Designing a nanobody against a bacterial DUF1905 domain-containing protein

The target is a bacterial DUF1905 domain-containing protein: MRFEFTAPLWEWSARAEWFFVTVPDEASADIREIPRPPRGFGSVRVSVRVGGSSWTTSIFPDSTVGCYVLPIKKAVRVAEGLAEGGEVAVSLTVLDL

The starting nanobody, numbered sequentially rather than by an antibody scheme: QLQLVETGGGLVKPGGSLRLSCVVSGFTSNFLAAAWVRQAPGKELEWVSDILLLSGSIYYADSVKGRFTISTDNAKNTLYLQMSSLKPEDTAVYYCARLLYSDEGEYDYWGQGTQVTVSS

Here is the predicted structure of the unmutated complex.
Amino acid sequence: MRFEFTAPLWEWSARAEWFFVTVPDEASADIREIPRPPRGFGSVRVSVRVGGSSWTTSIFPDSTVGCYVLPIKKAVRVAEGLAEGGEVAVSLTVLDL
Amino acid sequence: QLQLVETGGGLVKPGGSLRLSCVVSGFTSNFLAAAWVRQAPGKELEWVSDILLLSGSIYYADSVKGRFTISTDNAKNTLYLQMSSLKPEDTAVYYCARLLYSDEGEYDYWGQGTQVTVSS
Repeated sequence: MRFEFTAPLWEWSARAEWFFVTVPDEASADIREIPRPPRGFGSVRVSVRVGGSSWTTSIFPDSTVGCYVLPIKKAVRVAEGLAEGGEVAVSLTVLDL
Repeated sequence: QLQLVETGGGLVKPGGSLRLSCVVSGFTSNFLAAAWVRQAPGKELEWVSDILLLSGSIYYADSVKGRFTISTDNAKNTLYLQMSSLKPEDTAVYYCARLLYSDEGEYDYWGQGTQVTVSS
């Protein structure tokens, strides 16, 4: 199951060099409803594509906003020229279904 | 070397309370989340509670909602589990787990565990 969206890149204020995008409300709701085996930390394994970069990671539920957060690693930010506050076009595929 | 040490376990009567602590020592890495996980005798692991350090977002297993409270002390790099209204079913070894995040992936680190026994 694949999701496509655009979201701004943001840095975690408490930890420099930690960057995320928030998975939008509609996509987050759809992902939450996908039947799957439970994983630690409420995590969901995903394959991610941003520009020419692809990698696997996890997204994590943030109940304070009702959305998942997706970490964007430094190698991708450098390769794709991503900057804080910039819009990131994301293709996200849920794994381990 | 990174180490997680749980303390605060013990023997308590039903209806009682305990506070578990988990202290991180050694080189601190990038922790994204922290959790308490328990294993009762002869049972599989159960994820009791976790906290996403990014936002403070908290999860509780249905079996402990309203009775257990997870919290952190950022200054001491310590994770807590306040347990109240304890039941015999809460008898288990309780482990602290921390999720590290890096460009190379995600890794769990676990403590040695602390025994909680709830018995008359």

Nothing here has been measured; all structures and effects on binding are computed predictions.

Q: In which direction does L53F/E106R/D108S push predicted binding?

A: Steeply downward, so the starting design remains the baseline. Binder L53 in CDR2 and D108 in CDR3 only graze the target, but E106 in CDR3 forms a salt bridge with target R45 and hydrogen bonds to target T57 and S58. The mutant has no reliable pose. An arginine facing R45 could be repelled, though the other swaps may share the blame.

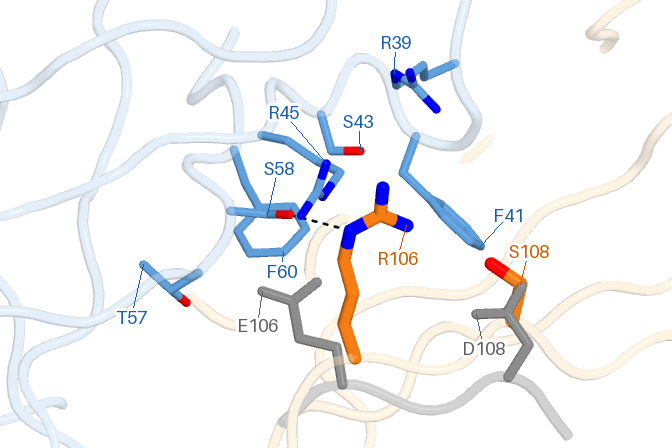
E106R and D108S, with old side chains in gray and new ones in orange, near target F41, R45, T57 and S58 in blue. These views use one predicted model apiece and draw its polar contacts as dashes; a bond that most other predictions lack is treated as absent in the text.

Q: If I introduce S57F, does binding go down?

A: Yes, it is predicted to drop. Binder S57 in CDR2 lies against target D62 and S63, hydrogen bonding to both the side chain and backbone of S63. The mutant cannot be placed with confidence, but phenylalanine has no hydroxyl and is probably too bulky for this polar spot. S57 stays.

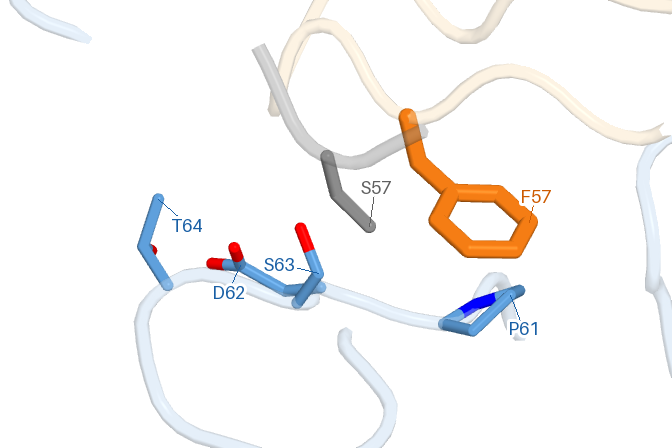
S57F beside target P61, D62, S63 and T64.

Q: Where does the A33M/L54I/E104D mutant land relative to the baseline?

A: Above it in predicted binding, and it becomes the new baseline. In CDR1, binder A33 touches target F41, whereas M33 also reaches F60. In CDR2, I54 keeps target W12 and F20, gives up W10 and V69, and adds a hydrogen bond from its backbone to W12. Position 104 in CDR3 makes no lasting contact either way, and binder D50 eases off target F41. Better coverage of the two phenylalanines may help, but this mutant cannot apportion credit.

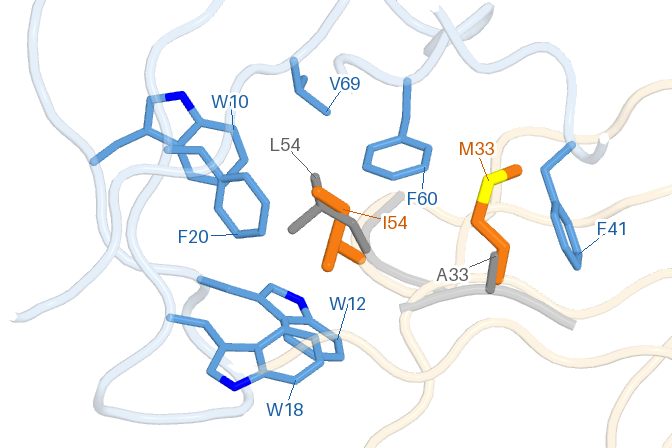
L54I and A33M with target W10, W12, F20, F41, F60 and V69.

Q: What is the predicted effect of M33S on binding?

A: Negative. Binder S33 still touches target F41 but no longer reaches F60, and new contacts from binder D50, L52 and L53 do not compensate. This lone CDR1 swap suggests that a long, nonpolar side chain suits the two aromatic rings. M33 is kept.

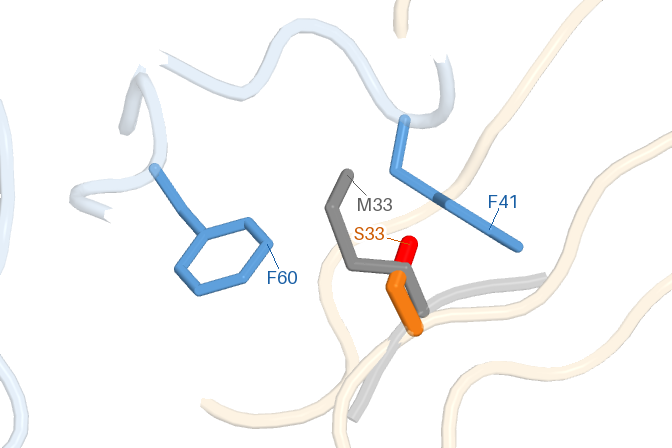
M33S beside target F41 and F60.

Q: How does the I54L/S55I/S57N mutant bind compared with the baseline?

A: Far more weakly, by prediction, and it is discarded. All three swaps lie in CDR2. Binder L54 still sits against target aromatics but lacks the backbone hydrogen bond to W12. I55 touches target W12 and D62 without serine's hydrogen bond to D62. N57 bonds to the target backbone at P61 and S63 but loses the bond to the S63 side chain. The original hydrogen bonds seem worth more than their replacements.

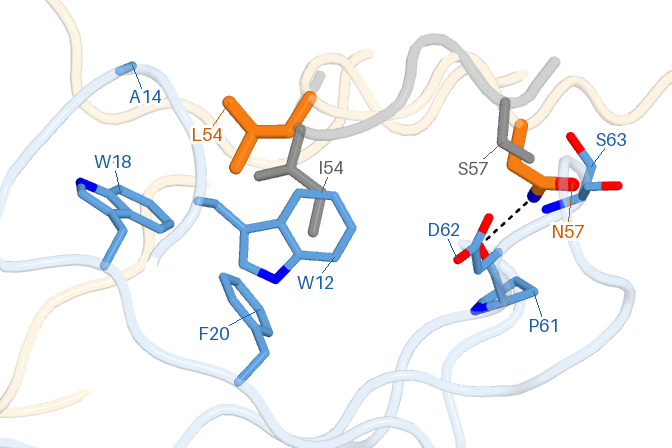
S57N and I54L with target W12, W18, F20, P61, D62 and S63.

Q: Does A34Y/S57T/E106D favour binding or disfavour it?

A: It strongly disfavours predicted binding, and the baseline stands. Binder A34 in CDR1 only brushes target F41, while S57 bonds to target S63 and E106 pairs with target R45. No dependable pose emerges. Tyrosine's bulk, threonine's extra methyl group and aspartate's shorter reach are all possible causes.

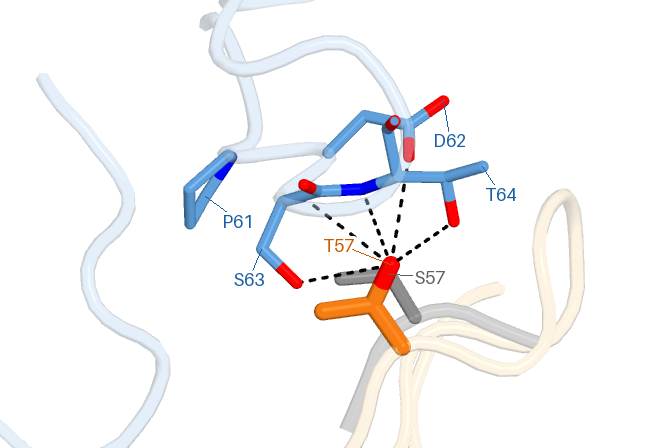
S57T beside target P61, D62, S63 and T64.

Q: In which direction does A34S push predicted binding?

A: Upward, and S34 joins the baseline. Like alanine, serine at this CDR1 position hardly meets target F41. Elsewhere, binder L53 gains contact with target W12 and W18. A subtle adjustment of the loops may be responsible, since the contacts at position 34 itself do not explain the gain.

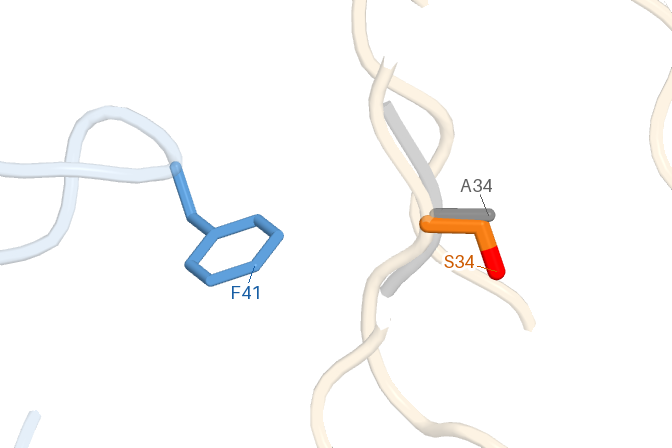
A34S near target F41.

Q: If I introduce D50G, does binding go down?

A: Yes, predicted binding drops sharply, so D50 stays. This CDR2 aspartate only skims target F41 and G42, and glycine likewise skims F41. Further along the loop, however, binder L53 and I54 both lose target W18. Glycine may loosen the base of CDR2, which would explain how a residue with little direct contact can matter so much.

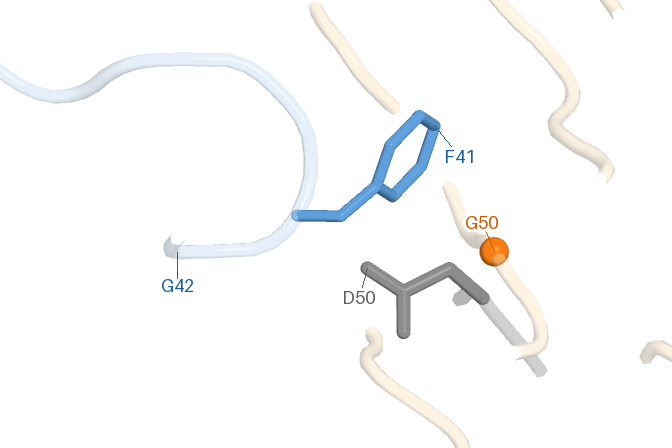
D50G near target F41 and G42.

Q: Where does the A97Y mutant land relative to the baseline?

A: Far below it in the prediction, and it is set aside. Binder A97, at the start of CDR3, grazes target F41, while tyrosine finds no stable target contact. Binder Y59 gains target G40 and F41, and L52 trades target D62 for F60, but A35 loses target F41 and I54 loses target W18. The large ring probably disturbs its neighbours.

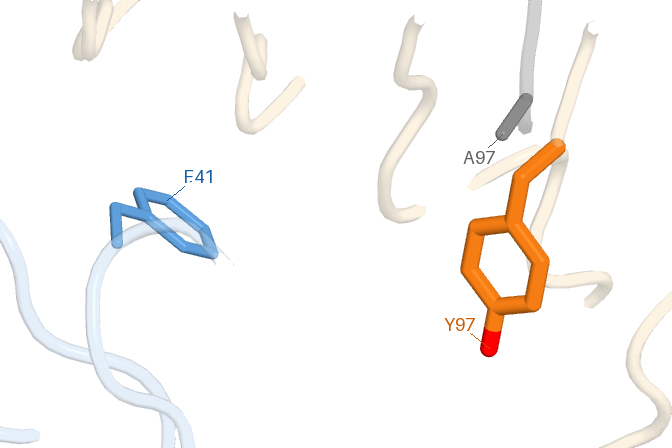
A97Y near target F41.

Q: What is the predicted effect of S57Q/L99M/D108F?

A: Negative, and heavily so; none of the swaps is kept. In the baseline, binder S57 bonds to target S63, L99 in CDR3 rests on target F41 and F60, and D108 lies at the edge of F41. The mutant alters a polar and a hydrophobic contact together, and without a trustworthy pose the cause stays open.

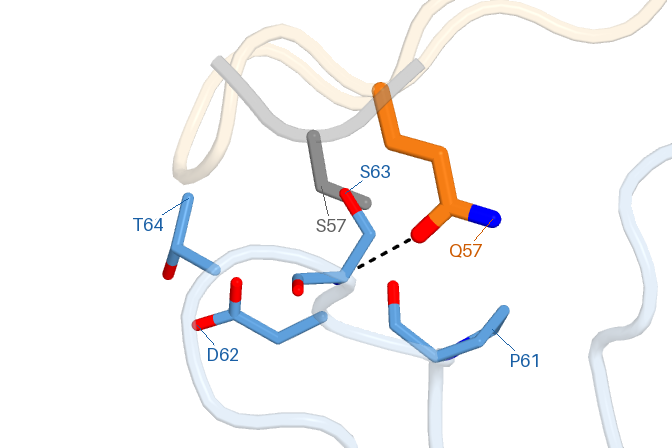
S57Q beside target P61, D62, S63 and T64.

Q: How does the N30P mutant bind compared with the baseline?

A: It is predicted to bind more tightly, and P30 is carried forward. In CDR1, binder N30 touches target R15 and W18, while proline touches only W18. Binder L32 loses target F20, but I54 gains target V69, framework W47 gains target R39, and D50 forms a salt bridge with that arginine. Proline restricts the backbone and may hold the loop in a shape that seats the whole binder better.

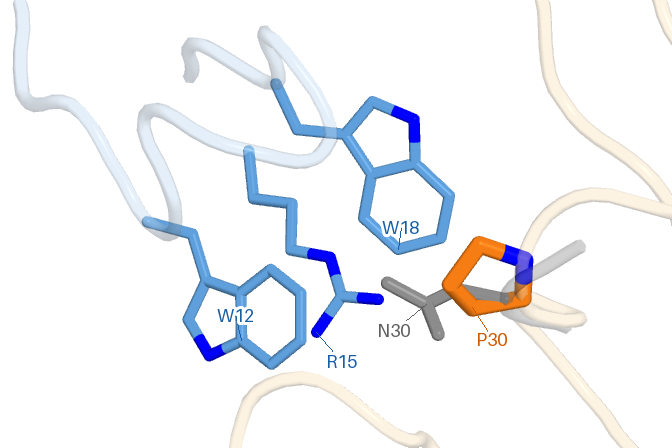
N30P with target W12, R15 and W18.

Q: Does P30R/L32I/I54R favour binding or disfavour it?

A: It is computed to disfavour binding greatly, leaving the baseline unchanged. Binder P30 and L32 in CDR1 both lie on target W18, L32 also meets F60, and I54 nestles among target W12, W18, F20 and V69. The mutant's placement is uncertain, but two charged arginines seem a poor match for so hydrophobic a surface.

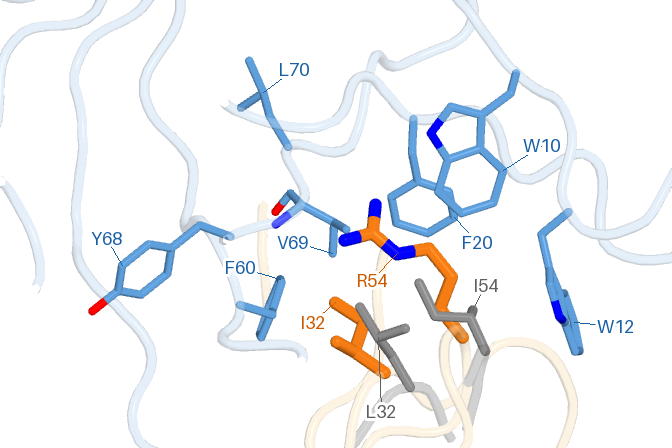
I54R and L32I, laid onto the baseline's pose, with target W10, W12, F20, F60 and V69.

Q: In which direction does I54W/A97V/Y101I push predicted binding?

A: A long way downward, so it is dropped. Binder W54 touches target W10, W12 and V69 but loses W18, F20 and the backbone hydrogen bond to W12. In CDR3, V97 makes firmer contact with target F41, and I101 retains tyrosine's contacts with target W18 and P71. Binder P30 and L53 also leave W18, so uncovering that ring may be the cost, though no swap is isolated.

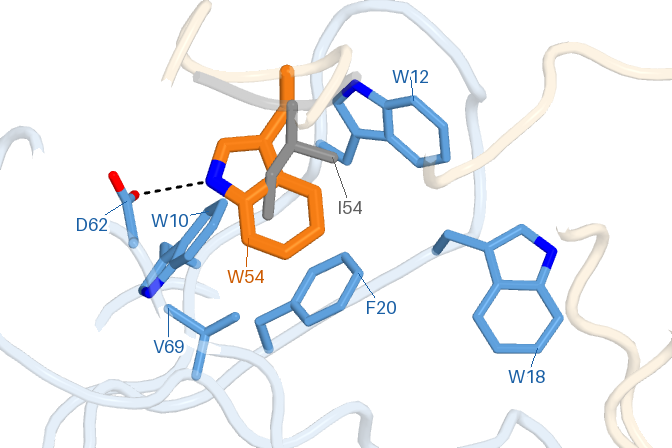
I54W with target W10, W12, W18, F20 and V69.

Q: If I introduce D108E, does binding go down?

A: Yes, modelled binding falls, and D108 is retained. The aspartate in CDR3 just brushes target F41, and glutamate holds no steady contact. The pose shifts: despite some new contacts, binder M33 and A35 lose F41, and D50 loses its salt bridge to target R39. Even with the charge conserved, one extra methylene appears enough to alter how the binder sits.

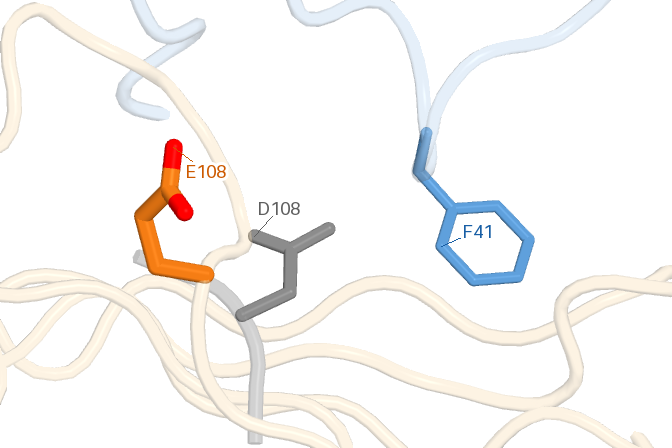
D108E near target F41.

Q: Where does the I54L/Y101R/D103Q mutant land relative to the baseline?

A: Well below it, with a large predicted loss, and it is not adopted. Binder L54 gains target W10 but gives up W18, F20 and the hydrogen bond to W12. In CDR3, Y101 rests on target W18 and P71, whereas R101 only grazes R15 and W18. Q103 touches target W18 and K73 but loses aspartate's bond to the K74 backbone, along with a negative charge beside two lysines. The salt bridge to target R39 also goes. Any of these could contribute.

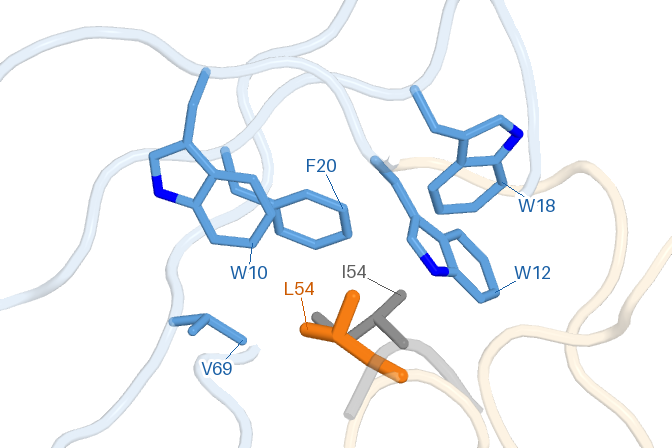
I54L with target W10, W12, W18, F20 and V69.

Q: What is the predicted effect of Y59K?

A: Negative, so Y59 stays. This CDR2 tyrosine lies against target R39, while lysine only skims target F41 and P61. Binder W47 and D50 lose their hold on R39 as well. The aromatic ring plausibly helps position the arginine, which a positive lysine would tend to repel.

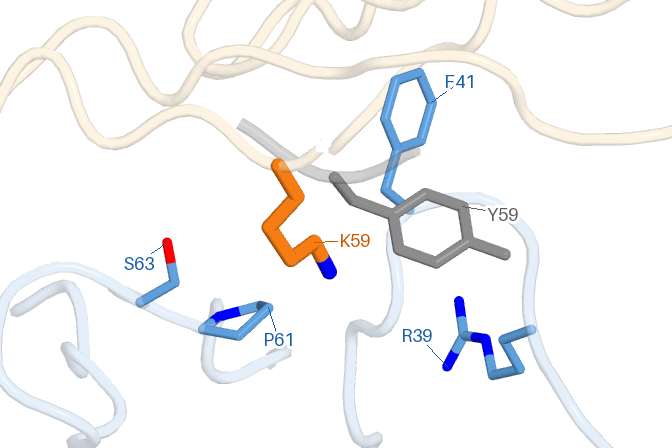
Y59K with target R39, F41, P61 and S63.

Q: How does the L52I/I54V/Y101R mutant bind compared with the baseline?

A: Much more weakly, as modelled, and the baseline holds. In CDR2, binder L52 normally touches target D62 and I54 sits in the patch around target W12, while Y101 in CDR3 covers target W18 and P71. No convincing pose is found. Reshaping two aliphatic side chains and replacing a ring with a charge may together spoil the fit.

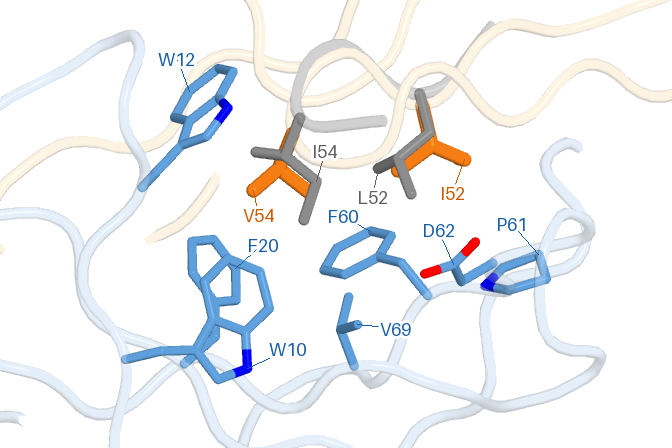
I54V and L52I with target W10, W12, F20, F60, D62 and V69.

The best design overall carries N30P/A33M/A34S/L54I/E104D and has a confidently modelled interface, with predicted binding far better than at the start: QLQLVETGGGLVKPGGSLRLSCVVSGFTSPFLMSAWVRQAPGKELEWVSDILLISGSIYYADSVKGRFTISTDNAKNTLYLQMSSLKPEDTAVYYCARLLYSDDGEYDYWGQGTQVTVSS

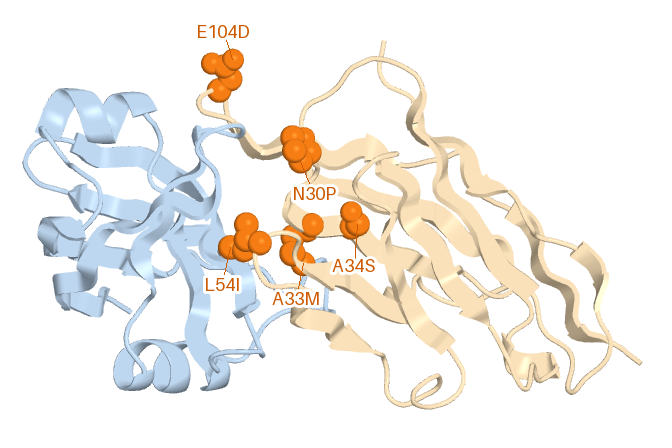
The final complex, with the target in pale blue, the binder in pale orange and side chains that differ from the start as orange spheres.

The predictions favour a binder that covers this target's aromatic residues with well-fitted hydrophobic side chains. Binder M33 and L99 span target F41 and F60, with A35 and W47 also on F41. Binder P30, L32, L53, I54 and Y101 surround target W18, and I54 extends to W12, F20 and V69. Single swaps support methionine at 33, proline at 30 and serine at 34, whereas the case for isoleucine at 54 rests on combined swaps.

Around that core, the predictions favour matched polar partners: serines at binder 55 and 57 for target D62 and S63, D50 and an aromatic Y59 for target R39, E106 for target R45, and D103 beside target K73 and K74. They argue against bulk at binder 57 or 97, glycine at 50 and a longer acid at 108, even though some of these positions scarcely touch the target. Every mutant that introduces arginine or lysine is also predicted to bind worse, although only Y59K tests such a swap alone.